# Mutations in a nanobody designed against bacterial dihydrofolate reductase

The target is a bacterial dihydrofolate reductase.

Target sequence: MIILVAAVAKNNVIGKENDLPWYLPEDLKRFKRLTTGKTVLMGRKTYDSIIRRLGKPLPNRKNVVVTRDANFKAPEGVEIYHSLDAALAKYGNEHLFVIGGGEIYRQTIDRADKLEITHVDQQIDGDAFFPEIDEKKWKKTEEEPHEGYTFVTYERN

Starting nanobody, numbered sequentially along the chain: QVKLEESGGGSVQTGGSLRLTCAASGRTSDVAGNGWFRQAPGKEREFVSGIYWSGRPIGYADSVKGRFTISRDNAKNTVDLQMNSLKPEDTAIYYCAASDLEFLAPSVKDYDYWGQGTQVTVSS

Backbone model:
Amino acid sequence: MIILVAAVAKNNVIGKENDLPWYLPEDLKRFKRLTTGKTVLMGRKTYDSIIRRLGKPLPNRKNVVVTRDANFKAPEGVEIYHSLDAALAKYGNEHLFVIGGGEIYRQTIDRADKLEITHVDQQIDGDAFFPEIDEKKWKKTEEEPHEGYTFVTYERN
Amino acid sequence: QVKLEESGGGSVQTGGSLRLTCAASGRTSDVAGNGWFRQAPGKEREFVSGIYWSGRPIGYADSVKGRFTISRDNAKNTVDLQMNSLKPEDTAIYYCAASDLEFLAPSVKDYDYWGQGTQVTVSS
């Protein structure tokens, strides 16, 4: 089961210059609850952002990084793939959580089984985007409103 | 499991200094960051300061900026809070906390592991 997890502004922005433009404590707890003990898949830029903040990969999760950089190095325990298809072939039968960035979301959304989206009620400038959620392919199955944002689960029609 | 133990508390006069140490044991590789919180009698537990595993500070409460410094030693699995220019208002039980969240804010809700606390008393 391939699951995309993202917080998305009204204009589909998911970030600017590797920063999160909002602080959403209940979304951080939800992200931890969804992904702890599971496998997370990310691109190089998302991985680098995590390392810049934390100094280490995400704890209590199998970290899988997809990059074309043959010289990319990561601590022991981090899985490196140079092909998205190879990573999806290995981990796609598990509960695999795709956590970004924009290019990885774009390449995986058509193969995903579920989207766990936080719709943030702000329009912001940014340089990274979540792909369009096609209403012909995706139906809302759960909604949890909060002040300034909503958790929405999408499942494949 | 992460176990946290605070030390270095005690009594000091106004203007004095104390250094608190939080020692972590167990599955410390699961920790992404640490915080120091405090609770005065009759008040809610409040954020004092926090630090990521990288050594990058999360921040300081306004009431302690310029007087308190957070630091960590990953080889020793310790996080220290150097408290200078102490005031009676700093009197509280100080708690060490830890989290595995990749983005930490100055909020009690972001931390899942807690020490038992150490008393700091600042007399006039």

All structures and outcomes described here are model predictions, not experimental results.

## W53T

When introduced into the starting binder, W53T in CDR2 is predicted to impair binding to the target. The mutation replaces a large aromatic side chain with a small, branched, polar one. The model cannot place the binder on the target reliably with either residue, so there are no contacts to explain the decline. The starting sequence remains the best design so far.

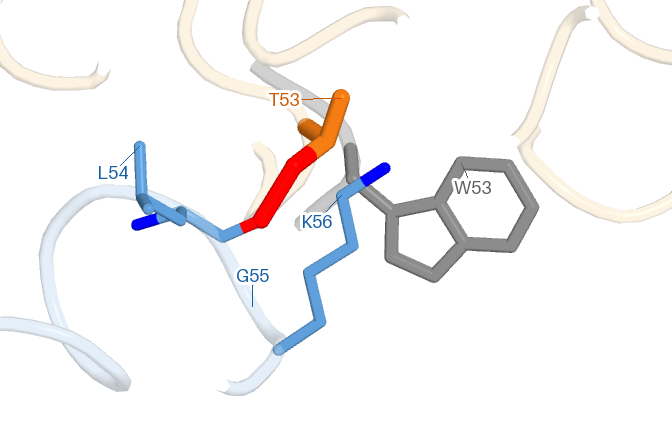
W53T near target L54, G55 and K56, with the old side chain in gray, the new one in orange and target residues in blue. Here and below, any dashes link polar atoms that lie close in one sampled model; the discussion ignores those that don't recur across predictions.

## F103Y

It seems from the predictions that F103Y, in CDR3, is favorable to binding. The binder now takes up a well-defined position, with its Y103 resting against target L20, Y23, L28 and R53. Tyrosine keeps the aromatic ring of phenylalanine and adds a hydroxyl, which plausibly suits a site where hydrophobic side chains lie beside a charged arginine. Because the earlier placement is uncertain, the gain cannot be traced to a particular new contact. F103Y is carried forward.

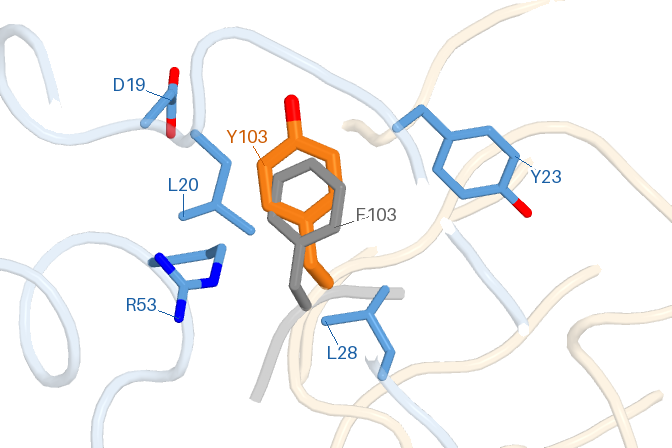
F103Y with target D19, L20, Y23, L28 and R53.

## K109E

Per the model, K109E in CDR3 probably does not alter affinity for the target. Both lysine and glutamate hydrogen-bond to target K29 through the binder's backbone, which may be why reversing the side-chain charge matters so little. Elsewhere, binder A32 meets target L54 and binder L101 meets target K32, while binder E102 loses a salt bridge to target R61. The mutation is not kept.

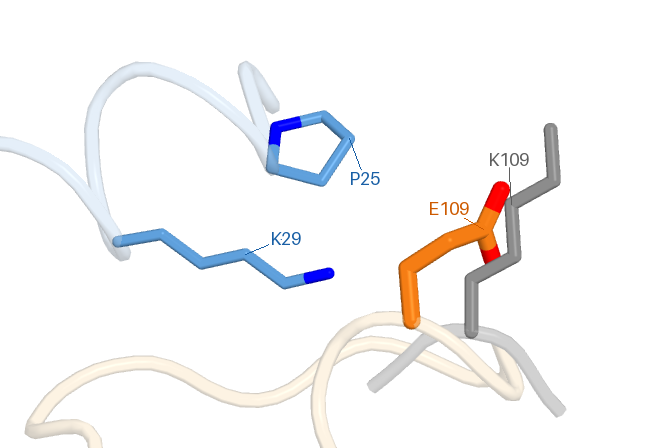
K109E with target P25 and K29.

## T28I

Following T28I in CDR1, predicted binding is essentially unaltered. Threonine and isoleucine both only graze target K56, so the more hydrophobic side chain appears to have little surface to cover. Binder D30, A32 and D100 gain contact with target N60, L54 and P59, respectively, while binder E102 loses its contact with target L54 and its salt bridge to target R61. These shifts bring no net benefit, and the best design so far keeps T28.

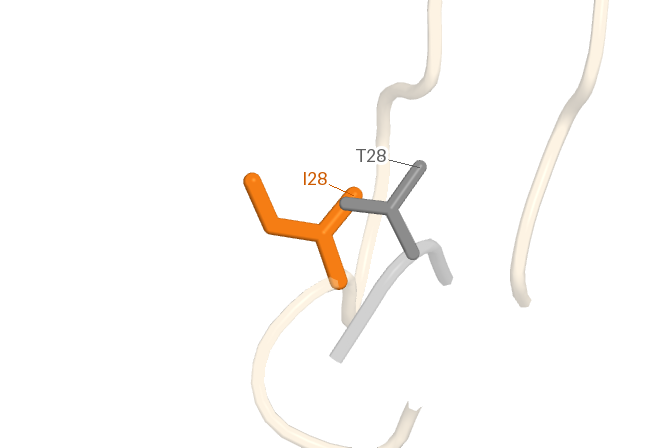
T28I, with no target residue close enough to be drawn.

## S29L/L101Y/Y103T

When introduced together, S29L in CDR1 and L101Y/Y103T in CDR3 are predicted to impair binding severely. The binder no longer has a reliable position on the target. Beforehand, the backbone of its S29 hydrogen-bonds to target K56, its L101 lies against target L28 and K29, and its Y103 touches target L20, Y23, L28 and R53.

Threonine is too small to span the surface that Y103 covers, which makes that mutation a plausible cause. The bulkier residues at binder positions 29 and 101 could also interfere, and this design does not separate the effects. None of the mutations is kept.

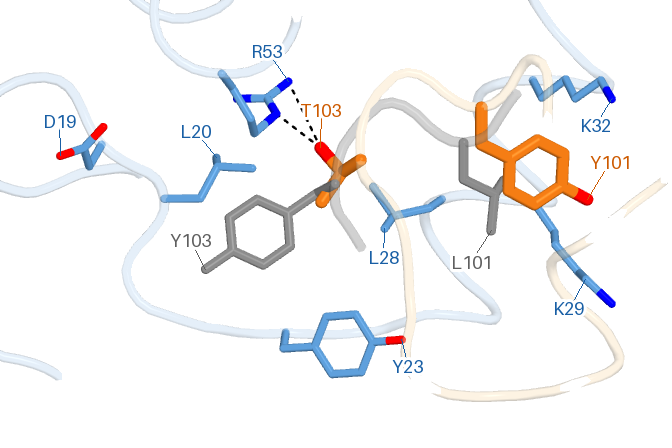
Y103T and L101Y with target D19, L20, Y23, L28, K29, K32 and R53.

## Y52Q

It seems that Y52Q, placed in CDR2 of the best design so far, is highly unfavorable to predicted binding. Binder Y52 lies against R53 and L54, both in a target helix, whereas with glutamine the model finds no dependable arrangement of the complex. A flat aromatic ring can cover both a leucine and the long side chain of an arginine, and a flexible polar amide is probably a poor substitute. Y52 stays.

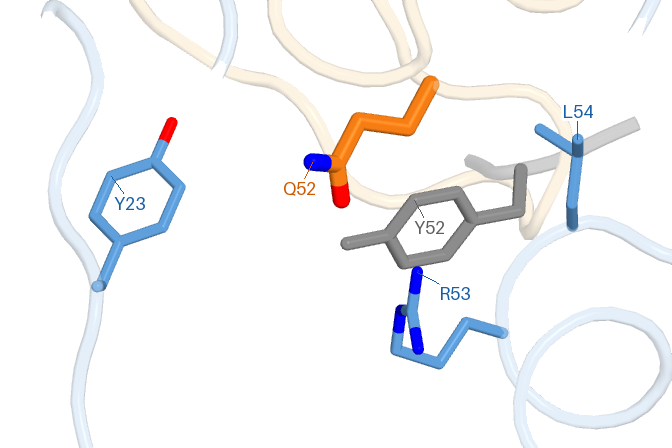
Y52Q with target Y23, R53 and L54.

## R27K/L101F/A105G

Per the model, R27K in CDR1 combined with L101F/A105G in CDR3 probably leaves affinity about where it was. Binder position 27 makes no lasting contact with either side chain. F101 keeps the leucine's contacts with target L28 and K29 and also reaches target K32. G105, lacking the alanine's methyl group, only brushes target Y23.

The hydrogen bond to target N60 passes from binder D30 to binder D100, and binder D100 and D110 pack less against target K32 and Y23, respectively. Small gains and losses may cancel, or each mutation may matter little. The set is not carried forward.

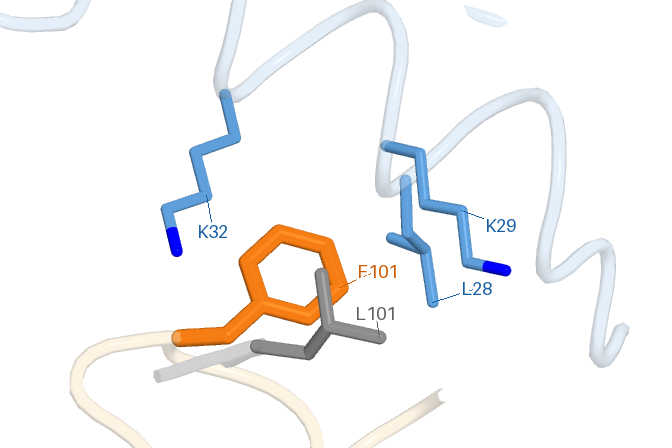
L101F with target L28, K29 and K32.

## D110T

Following D110T in CDR3, predicted binding is greatly enhanced. The aspartate touches target Y23 and hydrogen-bonds to it, whereas the threonine sits against P25 in a target helix. A small, neutral side chain with a methyl group plausibly suits the nonpolar proline ring, and it avoids the cost of partly burying a charge. Here that appears to be worth more than the lost hydrogen bond.

Binder A32 and L101 also gain contact with target L54 and K32, and binder E102 loses its contacts with target L54 and R61. Much the same shifts accompany K109E without benefit, so the local change is the likelier explanation. D110T joins F103Y in the best design so far.

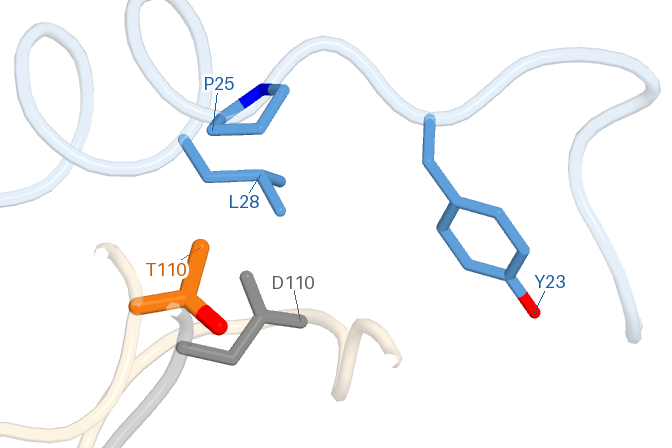
D110T with target Y23, P25 and L28.

## A32S/S54G/A105T

When introduced into this binder, A32S/S54G/A105T, spread across CDR1, CDR2 and CDR3, is predicted to improve binding. Binder S32 touches target L54 as the alanine does, and binder T105 likewise stays against target Y23. Binder G54 keeps the backbone-to-backbone hydrogen bond with target L54, but gives up the serine's packing on that residue and its hydrogen bond to the backbone of target R53.

With no new contact formed, the contacts do not explain the improvement. Glycine may let CDR2 bend more easily against the target backbone, but no mutation can be credited individually. All three are carried forward.

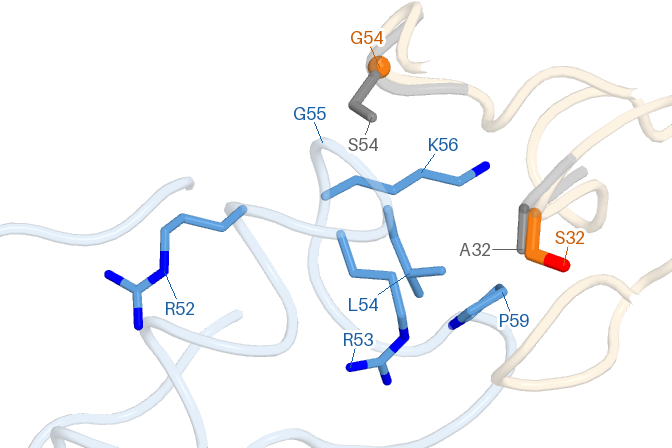
S54G and A32S with target R52, R53, L54, G55, K56 and P59.

## T28R/W53S/R56V

It seems that T28R in CDR1 together with W53S/R56V in CDR2 is favorable to binding in the model. Binder R28 makes only the same glancing contact with target K56 as threonine. The larger changes are in CDR2. Binder position 53 moves from target G55 and K56 to target L54, and binder position 56 moves from target R53 to target R52. Binder G54 gains a backbone-to-backbone hydrogen bond with target R53.

The smaller side chains may let CDR2 settle against the helix, and R56V removes a positive charge from beside the target's arginines, although neither effect is isolated. The gain comes despite the loss of a hydrogen bond from binder Y103 to target R53 and a salt bridge from binder D112 to target K32. This becomes the best design so far.

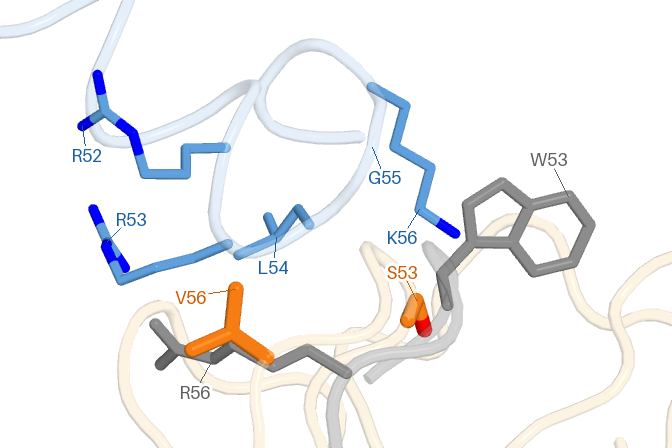
W53S and R56V with target R52, R53, L54, G55 and K56.

## S53V/L104I/T105M

Per the model, S53V in CDR2 combined with L104I/T105M in CDR3 probably lowers affinity sharply. Binder V53 still touches target L54, and I104 loses the leucine's faint contact with target Y23. M105 reaches beyond target Y23 to L20 and L28, so touching more of the target does not ensure a better design.

The methionine may crowd binder Y103, which uses the same leucines. Valine, like the threonine tried earlier at binder position 53, also branches close to the backbone and may fit poorly there. The contacts do not settle the cause, and all three mutations are dropped.

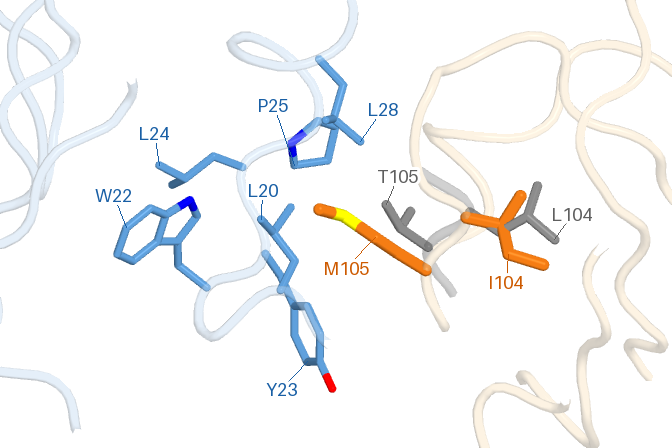
T105M and L104I with target L20, W22, Y23, L24, P25 and L28.

## T110K

Following T110K in CDR3, predicted binding is greatly reduced. The threonine's contact with target P25 gives way to a complex that the model cannot position reliably. Lysine is long and positively charged, and target K29 is nearby, so crowding or repulsion may contribute. Since threonine also does far better than aspartate, this position appears to favor a compact, uncharged residue. T110 is retained.

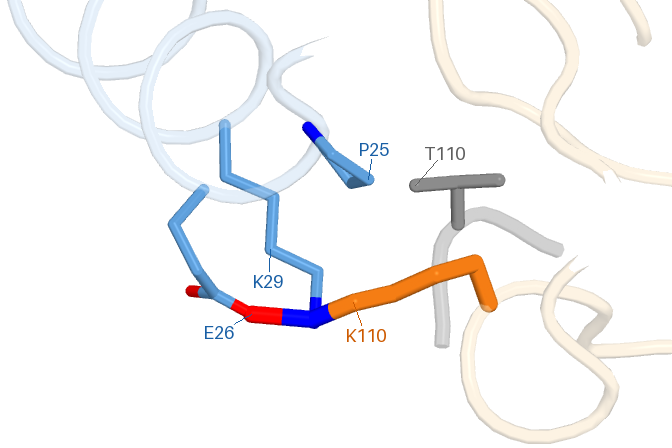
T110K with target P25, E26 and K29.

## Y52R

When introduced into this binder, Y52R in CDR2 is predicted to impair binding severely. The arginine still touches target R53 and forms a salt bridge with target D19, and binder Y103 regains its hydrogen bond to target R53. However, target L54 loses contact with binder positions 52 and 32, and target R52 loses contact with binder V56.

The new polar interactions apparently cannot make up for the lost packing, and a positive charge beside target R53 may add to the cost. As with Y52Q, the result suggests that this site needs the aromatic ring. Y52 stays.

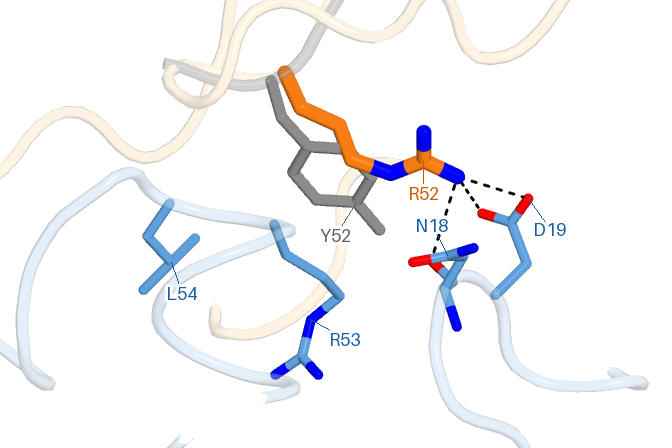
Y52R with target N18, D19, R53 and L54.

## D100E

It seems that D100E, placed in CDR3 of the best design so far, is inconsequential for predicted binding. Both acidic residues form a salt bridge with target K32, although the glutamate does not also pack against it. The flexible lysine can probably reach a carboxylate at either length. The mutation is not adopted.

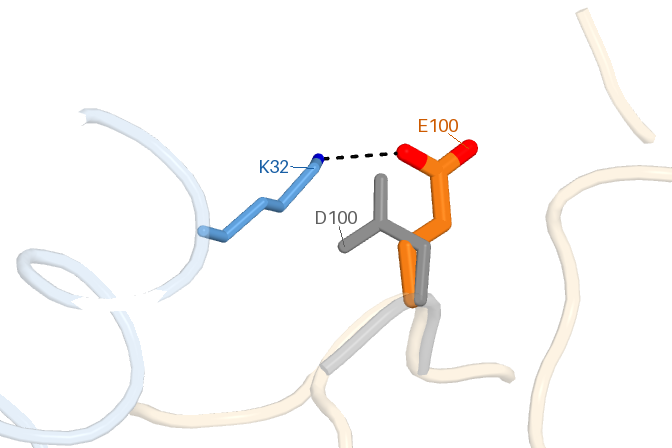
D100E with target K32.

## T105P

Per the model, T105P in CDR3 probably lowers affinity for the target. Proline keeps the contact with target Y23 and adds one with target L28, and binder K109 now touches target P25. In CDR2, however, binder Y52 and S53 no longer pack against target L54, although S53 hydrogen-bonds to its backbone. A rigid proline directly before binder P106 may reshape CDR3 and pull the binder off its fit around that leucine. T105 is retained.

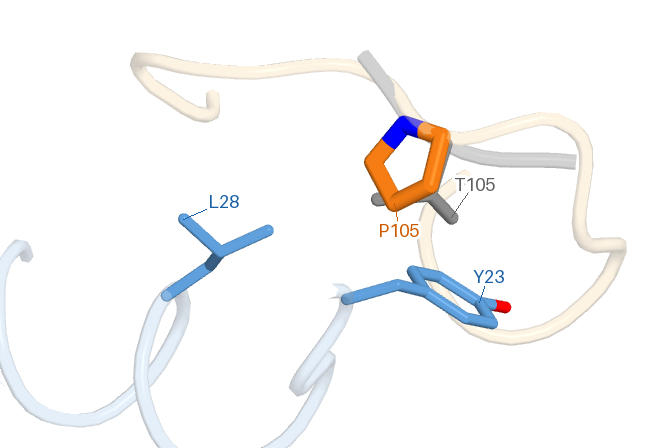
T105P with target Y23 and L28.

## Final design

The best design overall carries T28R/A32S/W53S/S54G/R56V/F103Y/A105T/D110T. It is predicted to bind far better than the starting nanobody, and its interface is modelled with confidence.

Final sequence: QVKLEESGGGSVQTGGSLRLTCAASGRRSDVSGNGWFRQAPGKEREFVSGIYSGGVPIGYADSVKGRFTISRDNAKNTVDLQMNSLKPEDTAIYYCAASDLEYLTPSVKTYDYWGQGTQVTVSS

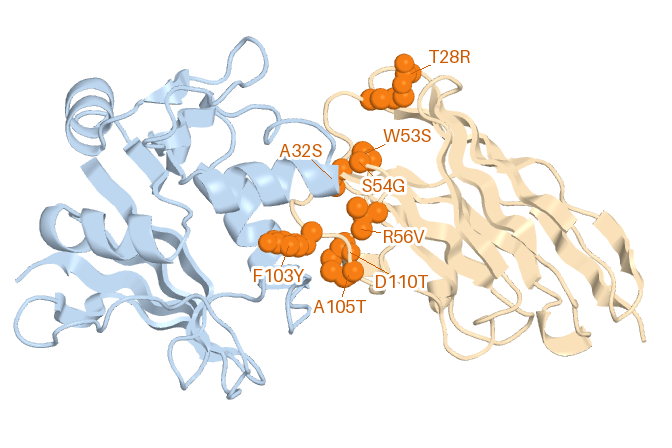
The whole final complex, with the target in pale blue, the binder in pale orange and the side chains that differ from the start as orange spheres.

## What the predictions favor against this target

The predictions favor a tyrosine on each of two target surfaces. Binder Y103 covers target L20, L28 and R53, while binder Y52 covers target R53 and L54. Target L54 also meets binder S32 and S53, and both single mutations that strip packing from it at binder Y52 are predicted to weaken binding. The favored CDR2 is otherwise compact, with G54 bonded to the target backbone and V56 against target R52, although these residues are only tested in groups.

In CDR3, a small neutral residue at position 110, facing target P25, gives the largest predicted gain from a single mutation. Binder T105 and P106 rest on target Y23, and the hydrophobic L101 lies along target L28, K29 and K32. Acidic residues suit the target's basic side chains: aspartate or glutamate at binder position 100 pairs with target K32, and binder E102 pairs with target R53 while touching target F31 and L58.

Binder D30 hydrogen-bonds to target N60. Binder S29 and V31 bond to target K56 through their backbone, as binder K109 does to target K29. Side-chain identity appears to matter little at binder positions 28 and 109.

The predictions disfavor glutamine or arginine at binder position 52, a charge of either sign at 110, and proline at 105. Threonine at 103, methionine at 105 and threonine or valine at 53 are also suspect, on weaker evidence. An added salt bridge or a wider contact is not favored when it comes at the cost of existing hydrophobic packing.